Reading a nanobody interface edit by edit: variants against a bacterial short-chain dehydrogenase/reductase

The target is a short-chain dehydrogenase/reductase (SDR) from bacteria, a member of a large enzyme family that typically uses NAD(H) or NADP(H) to carry out redox chemistry. The sequence may be one domain of the full protein.

Target sequence: MAISLKPLRNQVIVITGASSGIGLVTARMAAKQGAKLVVAARNEDALRQLVEEIRASGGEAIYVVADVGREEDVNRIADAAIAHFGG

The binder is a nanobody, a single antibody domain that reaches its target mainly through three loops, CDR1, CDR2 and CDR3. Its residues are numbered sequentially along the chain shown.

Starting nanobody: QVQLQESGGGLVQAGGSLRLSCAASGTDLSRYTVGWYRQAPGKERELVASITSGGRTDYADSVKGRFTISRDNAKNTVYLQMNSLKPEDTAVYYCAVSYVGLADSERDYHYWGQGTQVTVSS

A model of the two together, with the target as the first chain:
Amino acid sequence: MAISLKPLRNQVIVITGASSGIGLVTARMAAKQGAKLVVAARNEDALRQLVEEIRASGGEAIYVVADVGREEDVNRIADAAIAHFGG
Amino acid sequence: QVQLQESGGGLVQAGGSLRLSCAASGTDLSRYTVGWYRQAPGKERELVASITSGGRTDYADSVKGRFTISRDNAKNTVYLQMNSLKPEDTAVYYCAVSYVGLADSERDYHYWGQGTQVTVSS
């Protein structure tokens, strides 16, 4: 079964667990393809460095320090995305 | 509900000092970026200083070396210490809170106080 990838340019993408592992790689790949990113994880220093890396390469990203097991934190991620990119 | 209450504004002579306070209820300020904005008559609102949850600070060039932003987590309060005040610092000063860790524009700030007037006379 073939999977067709859609263009990511100008799409707003939220990536949780973005401070390490697959989430980090996914964030870098999406940013390289022109996506606007909201990256979220518990580790602020890792998120800050990722966002700075993306912005230095001309990309658009913000971060939110969040625990996705908390509903209020998930709501804050959504609010940040809307306020920054799609409001 | 998040509420922000600024205090400490007033009339001061040029060269003087003021300390503005931003006290919050309904949220824990230590988890967010807090910014001080100001708006002089007939001008756009501008960011003066910000402090992130991690304690990173940033300042407008016009206030560097004169203004200091700080946070007291025990009091859930952020301060703006303003030294060597000049007449051009006259403005309404607003405290604002952002969920974004690197808030880089006014659109990133989700809650705003009512503002406190600072007037610097010559």

The site combines helices and strands. The helices supply Glu44, Arg48, Arg55, Arg76, Asp79, Ala80, Ala83 and His84; the strands supply Ile62, Tyr63, Val64 and Val65. It is therefore rich in arginine, with a few acids and some small greasy patches. In the starting model, CDR1 sits near Arg76, CDR2 near Glu44 and Arg48, and CDR3 runs across Tyr63, Arg55 and His84.

Structures and binding changes alike come from a structure prediction model, not from the lab, so whether any of these designs really binds is unknown. Each variant is compared with the incumbent, the best design so far, and replaces it only when predicted to bind better.

The first variant is G54S/L102I. In the starting design, the nanobody's Gly54, in CDR2, makes a backbone hydrogen bond to the target's Glu44. Leu102, in CDR3, lies against Val51 and Tyr63 and makes a backbone hydrogen bond to Arg55. The predicted binding change for G54S/L102I is essentially none, so the incumbent stays. Ser54 still hydrogen-bonds to Glu44, and Ile102 keeps its greasy contacts but loses the bond to Arg55. Nearby, Ser53 loses a hydrogen bond to Glu44 and Arg107 its packing against His84. Leucine and isoleucine are close in size and polarity, which may be why so little changes.

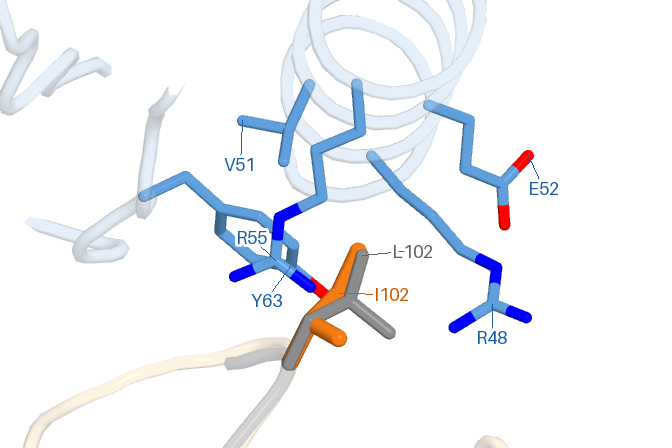
Close-up of L102I, with the old side chain in gray, the new one in orange and the target's Arg48, Val51, Glu52, Arg55 and Tyr63 in blue. Only one of the repeated predictions is pictured each time, with dashes for its possible hydrogen bonds; the text goes by what most predictions agree on, which may be fewer bonds.

The next variant is G101T, in CDR3. Gly101 has no side chain; its backbone hydrogen-bonds to the backbone of the target's Tyr63. Where G101T is made, this binder's predicted affinity slips, and the incumbent stays. The model offers no reliable placement for Thr101, so its contacts can't be read. A plausible reason is size: there may be no room here for a side chain.

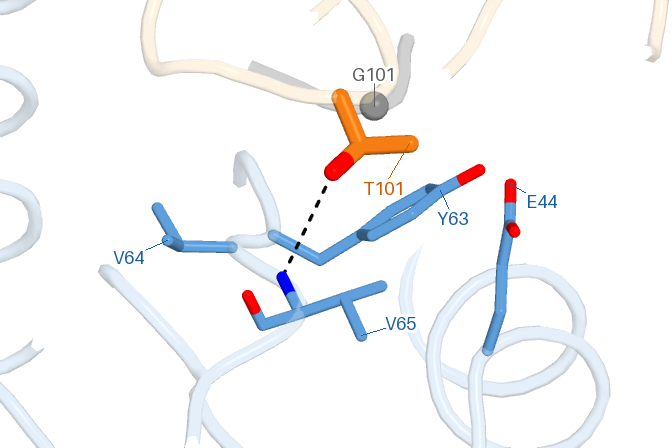
Close-up of G101T beside the target's Glu44, Tyr63, Val64 and Val65.

Y32F/G101Y pairs a CDR1 edit with one at the same glycine. Tyr32 hydrogen-bonds to the target's Arg76 and lies against it, while Gly101 holds its backbone bond to Tyr63. Think of Y32F/G101Y as a predicted downgrade to binding; the incumbent stays. Neither new residue is placed with confidence. Phenylalanine lacks the hydroxyl that tyrosine can use for hydrogen bonding, and tyrosine is far bulkier than glycine, but the pair can't say which edit does the harm.

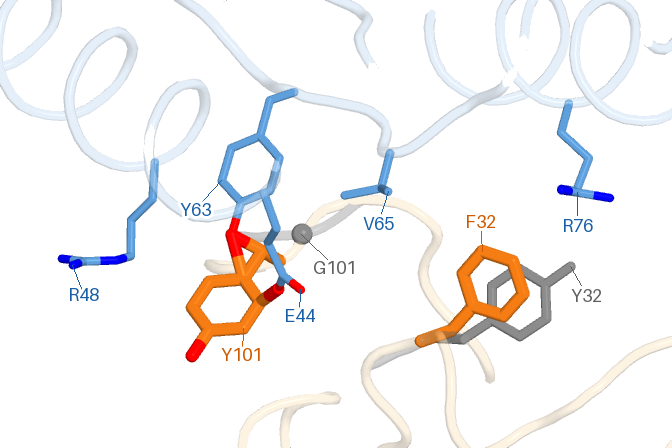
Close-up of Y32F/G101Y with the target's Glu44, Arg48, Tyr63, Val65 and Arg76.

R31P/R56V/R107K changes three arginines, one in each loop. Arg31 forms a salt bridge with the target's Asp73 but also sits near Arg70 and Arg76, which carry the same charge as it does. Arg56 lies against Arg48, another like charge. Arg107 hydrogen-bonds to the backbone of His84 and packs against that residue. Predicted binding affinity following R31P/R56V/R107K turns out higher, and this variant becomes the incumbent. Pro31 makes only slight contact with Val65, Val56 still lies against Arg48, and Lys107 keeps both contacts with His84. Val100 also gains packing against Ala80, while Ser53 loses its hydrogen bond to Glu44. Less repulsion between positive charges is a likely reason, though the three edits can't be separated.

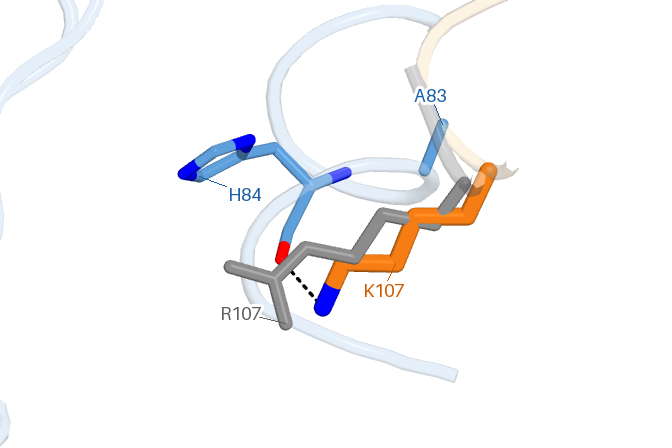
Close-up of R107K beside the target's Ala83 and His84.

S53T/G101S makes two small changes. In the incumbent, Ser53, in CDR2, has only faint contact with the target's Glu44 and Val65, and Gly101 keeps its backbone bond to Tyr63. The predicted binding change for S53T/G101S is a large decrease, so the incumbent stays. Neither residue gets a trustworthy position. Even serine adds a side chain where glycine has none, which may be too much at 101, but S53T could share the blame.

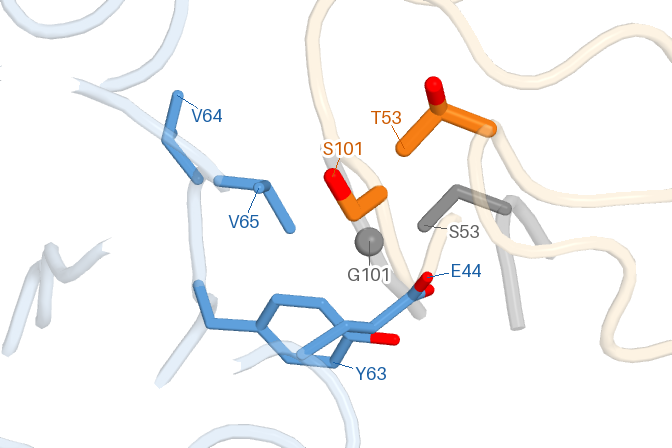
Close-up of S53T/G101S with the target's Glu44, Tyr63, Val64 and Val65.

G101Y now appears alone, again replacing the glycine whose backbone bonds to Tyr63's backbone. Where G101Y is made, this binder's predicted affinity slips a long way, and the incumbent stays. The model can't place Tyr101 reliably. With no partner edit to confuse matters, the loss belongs to this substitution, and bulk is again the simplest inference.

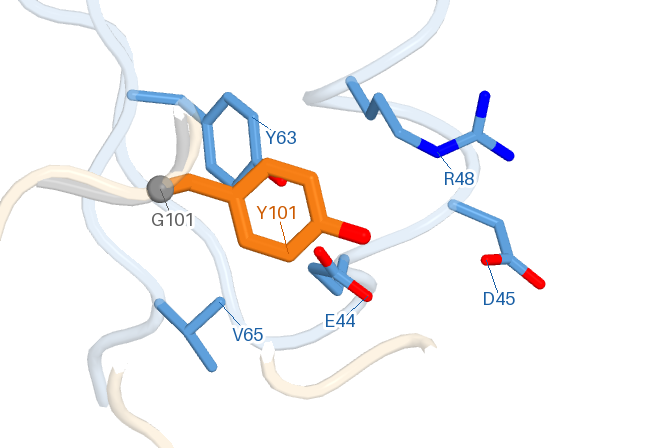
Close-up of G101Y, laid onto the earlier design's pose, with the target's Glu44, Asp45, Arg48, Tyr63 and Val65.

T52R is in CDR2, where Thr52 hydrogen-bonds to the target's Glu44. Think of T52R as a predicted downgrade to binding; the incumbent stays. Arg52 makes only light contact with Arg48 and no longer bonds to Glu44. Ser53 picks up a hydrogen bond to Glu44, but Val56 loses its packing against Arg48. Setting a positive charge near Arg48 probably adds repulsion.

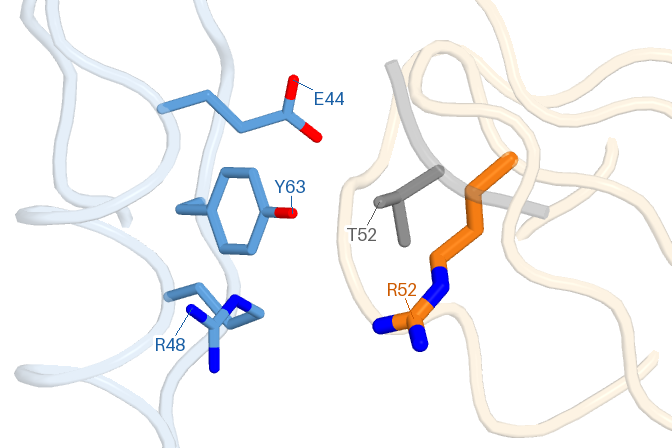
Close-up of T52R beside the target's Glu44, Arg48 and Tyr63.

H110M is near the end of CDR3. His110 has slight contact with the target's Asp79, Ala80 and Ala83. Predicted binding affinity following H110M turns out higher, and this variant becomes the incumbent. Met110 now packs against Ala80. Methionine is greasier than histidine, which likely suits a patch containing alanines.

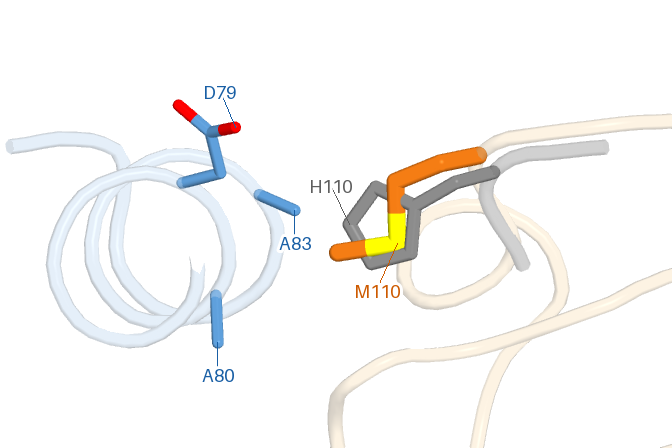
Close-up of H110M with the target's Asp79, Ala80 and Ala83.

T52Y returns to the threonine that hydrogen-bonds to Glu44. The predicted binding change for T52Y is a decrease, so the incumbent stays. Tyr52 has only weak contact with Glu44 and Tyr63, and the hydrogen bond is gone. Tyrosine carries no positive charge, so repulsion can't account for both losses at this position. What arginine and tyrosine share is greater size and the loss of threonine's own bond to Glu44, which may be what matters.

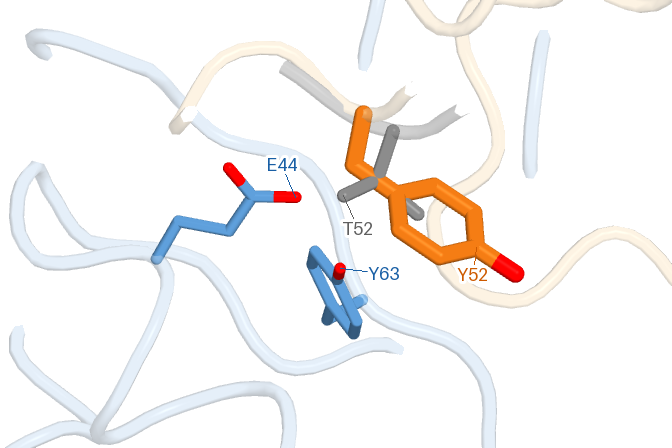
Close-up of T52Y beside the target's Glu44 and Tyr63.

L102F enlarges a greasy CDR3 side chain. Leu102 lies against the target's Arg48, Val51 and Tyr63, and its backbone hydrogen-bonds to Arg55. Where L102F is made, this binder's predicted affinity slips, and the incumbent stays. Phe102 keeps the old packing and adds Glu52 and Arg55, but the backbone bond disappears. More contact doesn't mean better predicted binding; the larger ring may simply be too big for this spot.

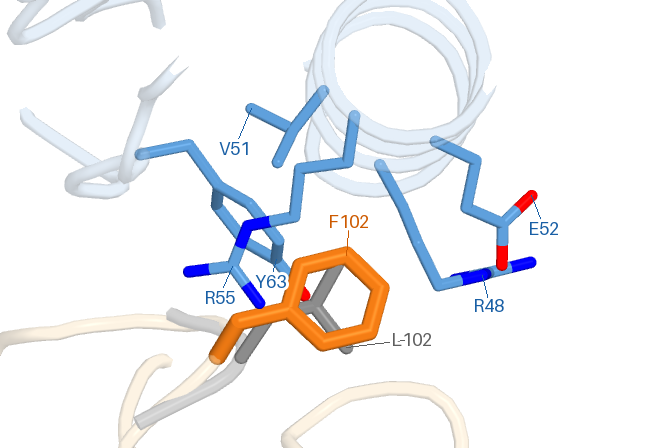
Close-up of L102F with the target's Arg48, Val51, Glu52, Arg55 and Tyr63.

S53N tests Ser53 alone, with its faint contact to Glu44 and Val65. Think of S53N as a predicted downgrade to binding; the incumbent stays. Asn53 packs more firmly against Glu44 but loses its touch on Val65. Both residues are polar and uncharged, and the contacts don't explain the drop.

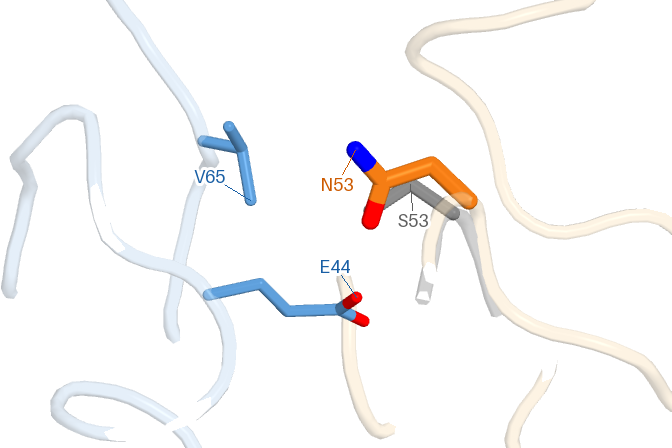
Close-up of S53N beside the target's Glu44 and Val65.

Y32L/L102A changes CDR1 and CDR3 together. Tyr32 hydrogen-bonds to the target's Arg76 and lies against it. Leu102 packs against Arg48, Val51 and Tyr63, with its backbone bond to Arg55. Predicted binding affinity following Y32L/L102A turns out higher, and this variant becomes the incumbent. Leu32 still rests against Arg76 without the hydrogen bond, and Pro31 now joins it there. Ala102 touches only Tyr63, but its backbone also hydrogen-bonds to that residue. A smaller residue at 102 may relieve crowding, though the pair leaves the credit undivided.

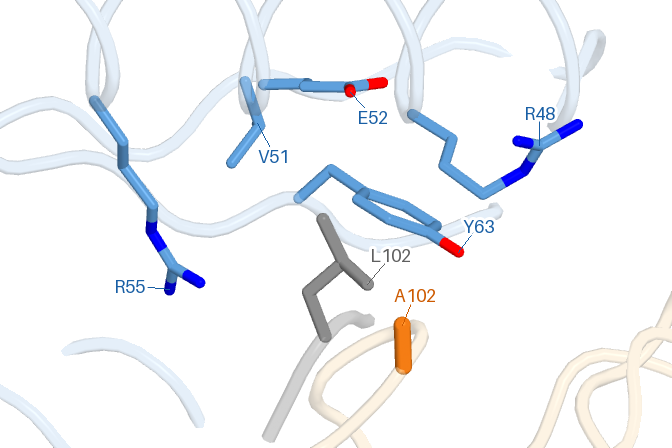
Close-up of L102A with the target's Arg48, Val51, Glu52, Arg55 and Tyr63.

L32F/D108F introduces two phenylalanines. Leu32 lies against the target's Arg76, and Asp108, in CDR3, hydrogen-bonds to His84 and packs against it. The predicted binding change for L32F/D108F is a large decrease, so the incumbent stays. The model is unsure where either ring goes. Phenylalanine's side chain can't replace aspartate's hydrogen bond to His84, which may contribute, but the two edits aren't separated.

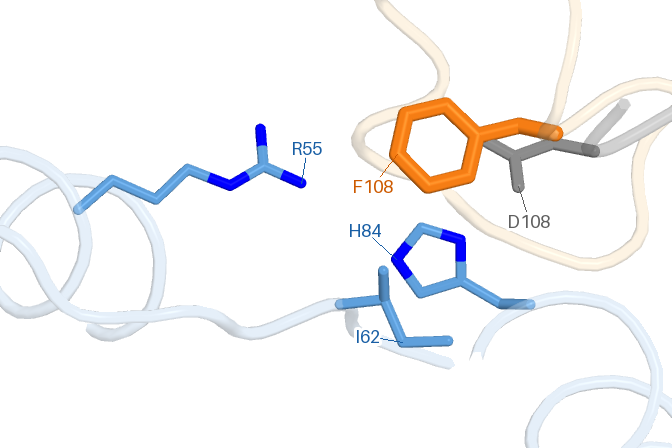
Close-up of D108F beside the target's Arg55, Ile62 and His84.

D104E lengthens an acidic CDR3 side chain. In the incumbent, Asp104 only grazes the target's Arg55. Where D104E is made, this binder's predicted affinity is essentially preserved, and the incumbent stays. Glu104 forms a salt bridge with Arg55 and packs against it, but Ala102 loses its backbone bond to Tyr63. Both residues carry the negative charge that suits an arginine, which may be why the swap is nearly neutral.

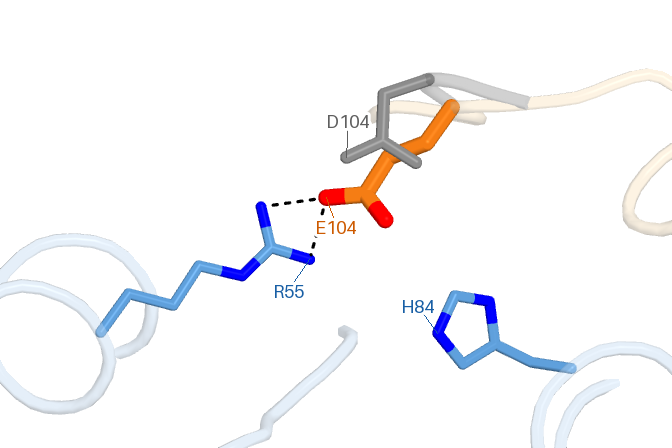
Close-up of D104E with the target's Arg55 and His84.

Y99N replaces a large aromatic residue in CDR3. Tyr99 lies against the target's Arg76 and Asp79. Think of Y99N as a predicted upgrade to binding; this variant becomes the incumbent. Asn99 still packs against Arg76 but leaves Asp79. Pro31 gains a backbone hydrogen bond to Arg76, and Thr52 now packs against Glu44. In exchange, Leu32 leaves Arg76, Met110 leaves Ala80, and Ala102 loses its backbone bond to Tyr63. The tally is mixed, but a smaller side chain at 99 may let Pro31 settle better against Arg76.

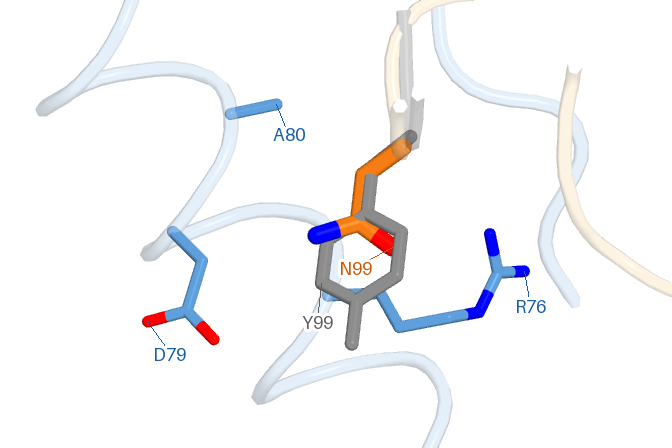
Close-up of Y99N beside the target's Arg76, Asp79 and Ala80.

A102Y puts a large ring where Ala102 rests against the target's Tyr63. Predicted binding affinity following A102Y turns out lower, and the incumbent stays. Tyr102 reaches Val51, Glu52 and Arg55 as well as Tyr63. As with phenylalanine here, wider contact comes with weaker predicted binding, which again points to excess size.

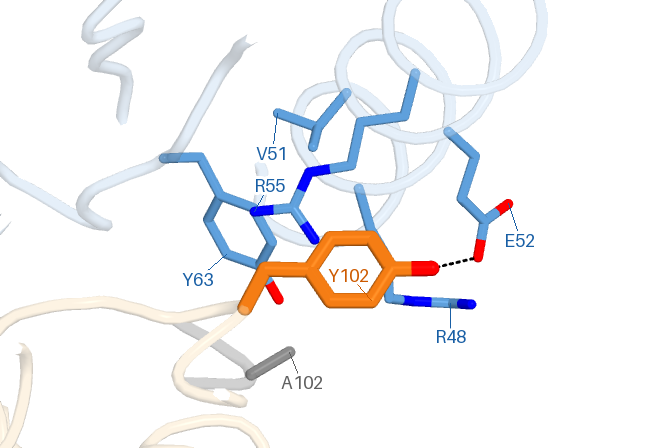
Close-up of A102Y with the target's Arg48, Val51, Glu52, Arg55 and Tyr63.

S53G/G101Y/D108N makes three changes. Ser53 has only a light touch on the target's Val65, Gly101 bonds through its backbone to Tyr63, and Asp108 hydrogen-bonds to His84 and packs against it. The predicted binding change for S53G/G101Y/D108N is a large decrease, so the incumbent stays. None of the three is confidently placed. G101Y alone was already predicted to be very damaging, probably through its bulk, so this variant says little about S53G or D108N.

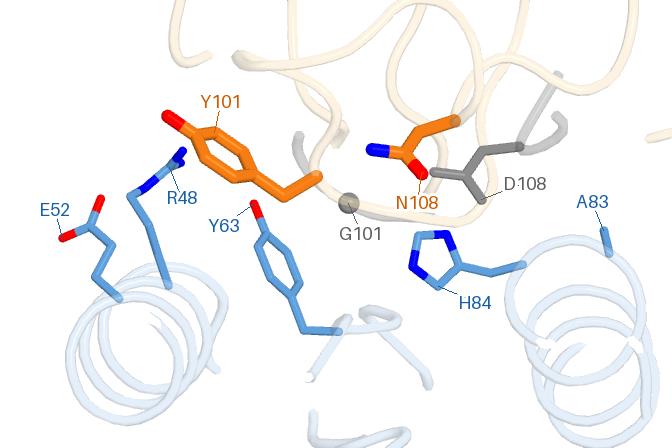
Close-up of G101Y/D108N beside the target's Arg48, Glu52, Tyr63, Ala83 and His84.

P31S/G101A/K107V also makes three changes. Pro31 packs against the target's Arg76 and bonds to it through its backbone. Gly101 has its backbone bond to Tyr63, and Lys107 hydrogen-bonds to the backbone of His84 while packing against that residue. Where P31S/G101A/K107V is made, this binder's predicted affinity slips a long way, and the incumbent stays. The model gives no dependable position for any of the new residues. Valine's side chain can't make lysine's hydrogen bond, a likely cost, but the shares of the three edits remain unknown.

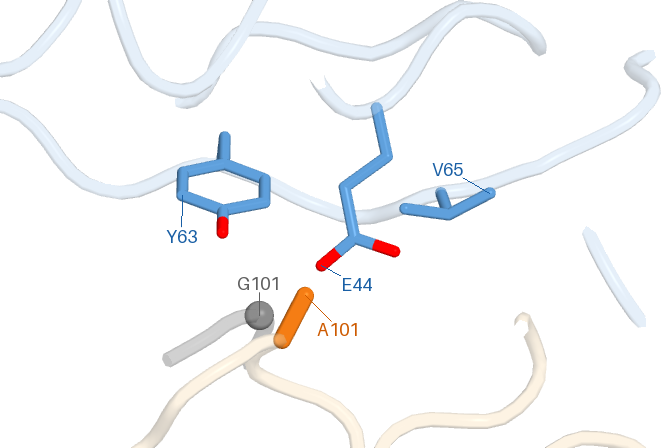
Close-up of G101A with the target's Glu44, Tyr63 and Val65.

The best design overall is therefore the one that Y99N produced. It differs from the start by R31P/Y32L/R56V/Y99N/L102A/R107K/H110M, and its predicted affinity is far higher than the starting design's.

Final nanobody: QVQLQESGGGLVQAGGSLRLSCAASGTDLSPLTVGWYRQAPGKERELVASITSGGVTDYADSVKGRFTISRDNAKNTVYLQMNSLKPEDTAVYYCAVSNVGAADSEKDYMYWGQGTQVTVSS

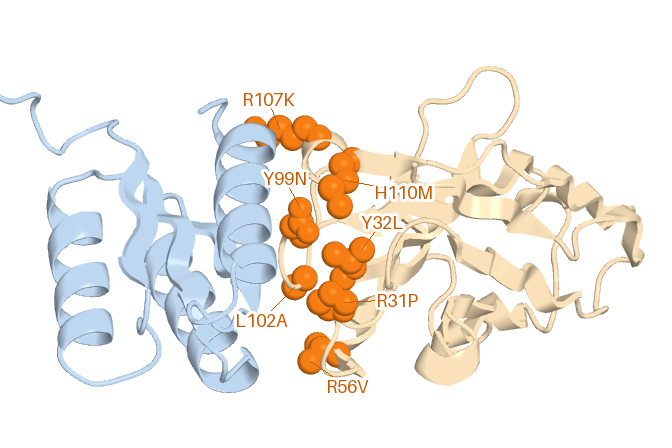
The whole final complex, with the target in pale blue, the binder in pale orange and the side chains that differ from the start as orange spheres.

What does this target want from a binder? The predictions favor a CDR3 that comes close without bulk. Position 101 is the clearest case: glycine bonds through its backbone to Tyr63, and threonine or tyrosine alone weakens predicted binding. Serine and alanine appear only in losing combinations, so they are doubtful rather than settled. At 102, alanine serves in the final design, isoleucine was neutral alongside G54S, and phenylalanine and tyrosine both lost despite touching more of the target. At 99, asparagine is favored over tyrosine.

Around Glu44, the predictions favor keeping Thr52, which hydrogen-bonds to it, and Ser53, since asparagine there did worse. Gly54 adds a backbone bond, though serine in its place cost nothing visible in a pair. Near Arg76 and Arg48, Pro31 and Val56 fit better with the trend than arginines do, but they arrived together with R107K, so neither has been proven alone. Leu32 likewise came with L102A.

Opposite Arg55, an acid at 104 suits the charge, and aspartate and glutamate perform about equally. At His84, Lys107 and Asp108 supply hydrogen bonds; replacing them coincided with large losses, but always alongside other edits. Met110 is favored over histidine, although its packing against Ala80 is absent from the final model. Overall, the predictions advise against filling the space around Tyr63, adding positive charge beside the target's arginines, or treating more contact as proof of a better fit.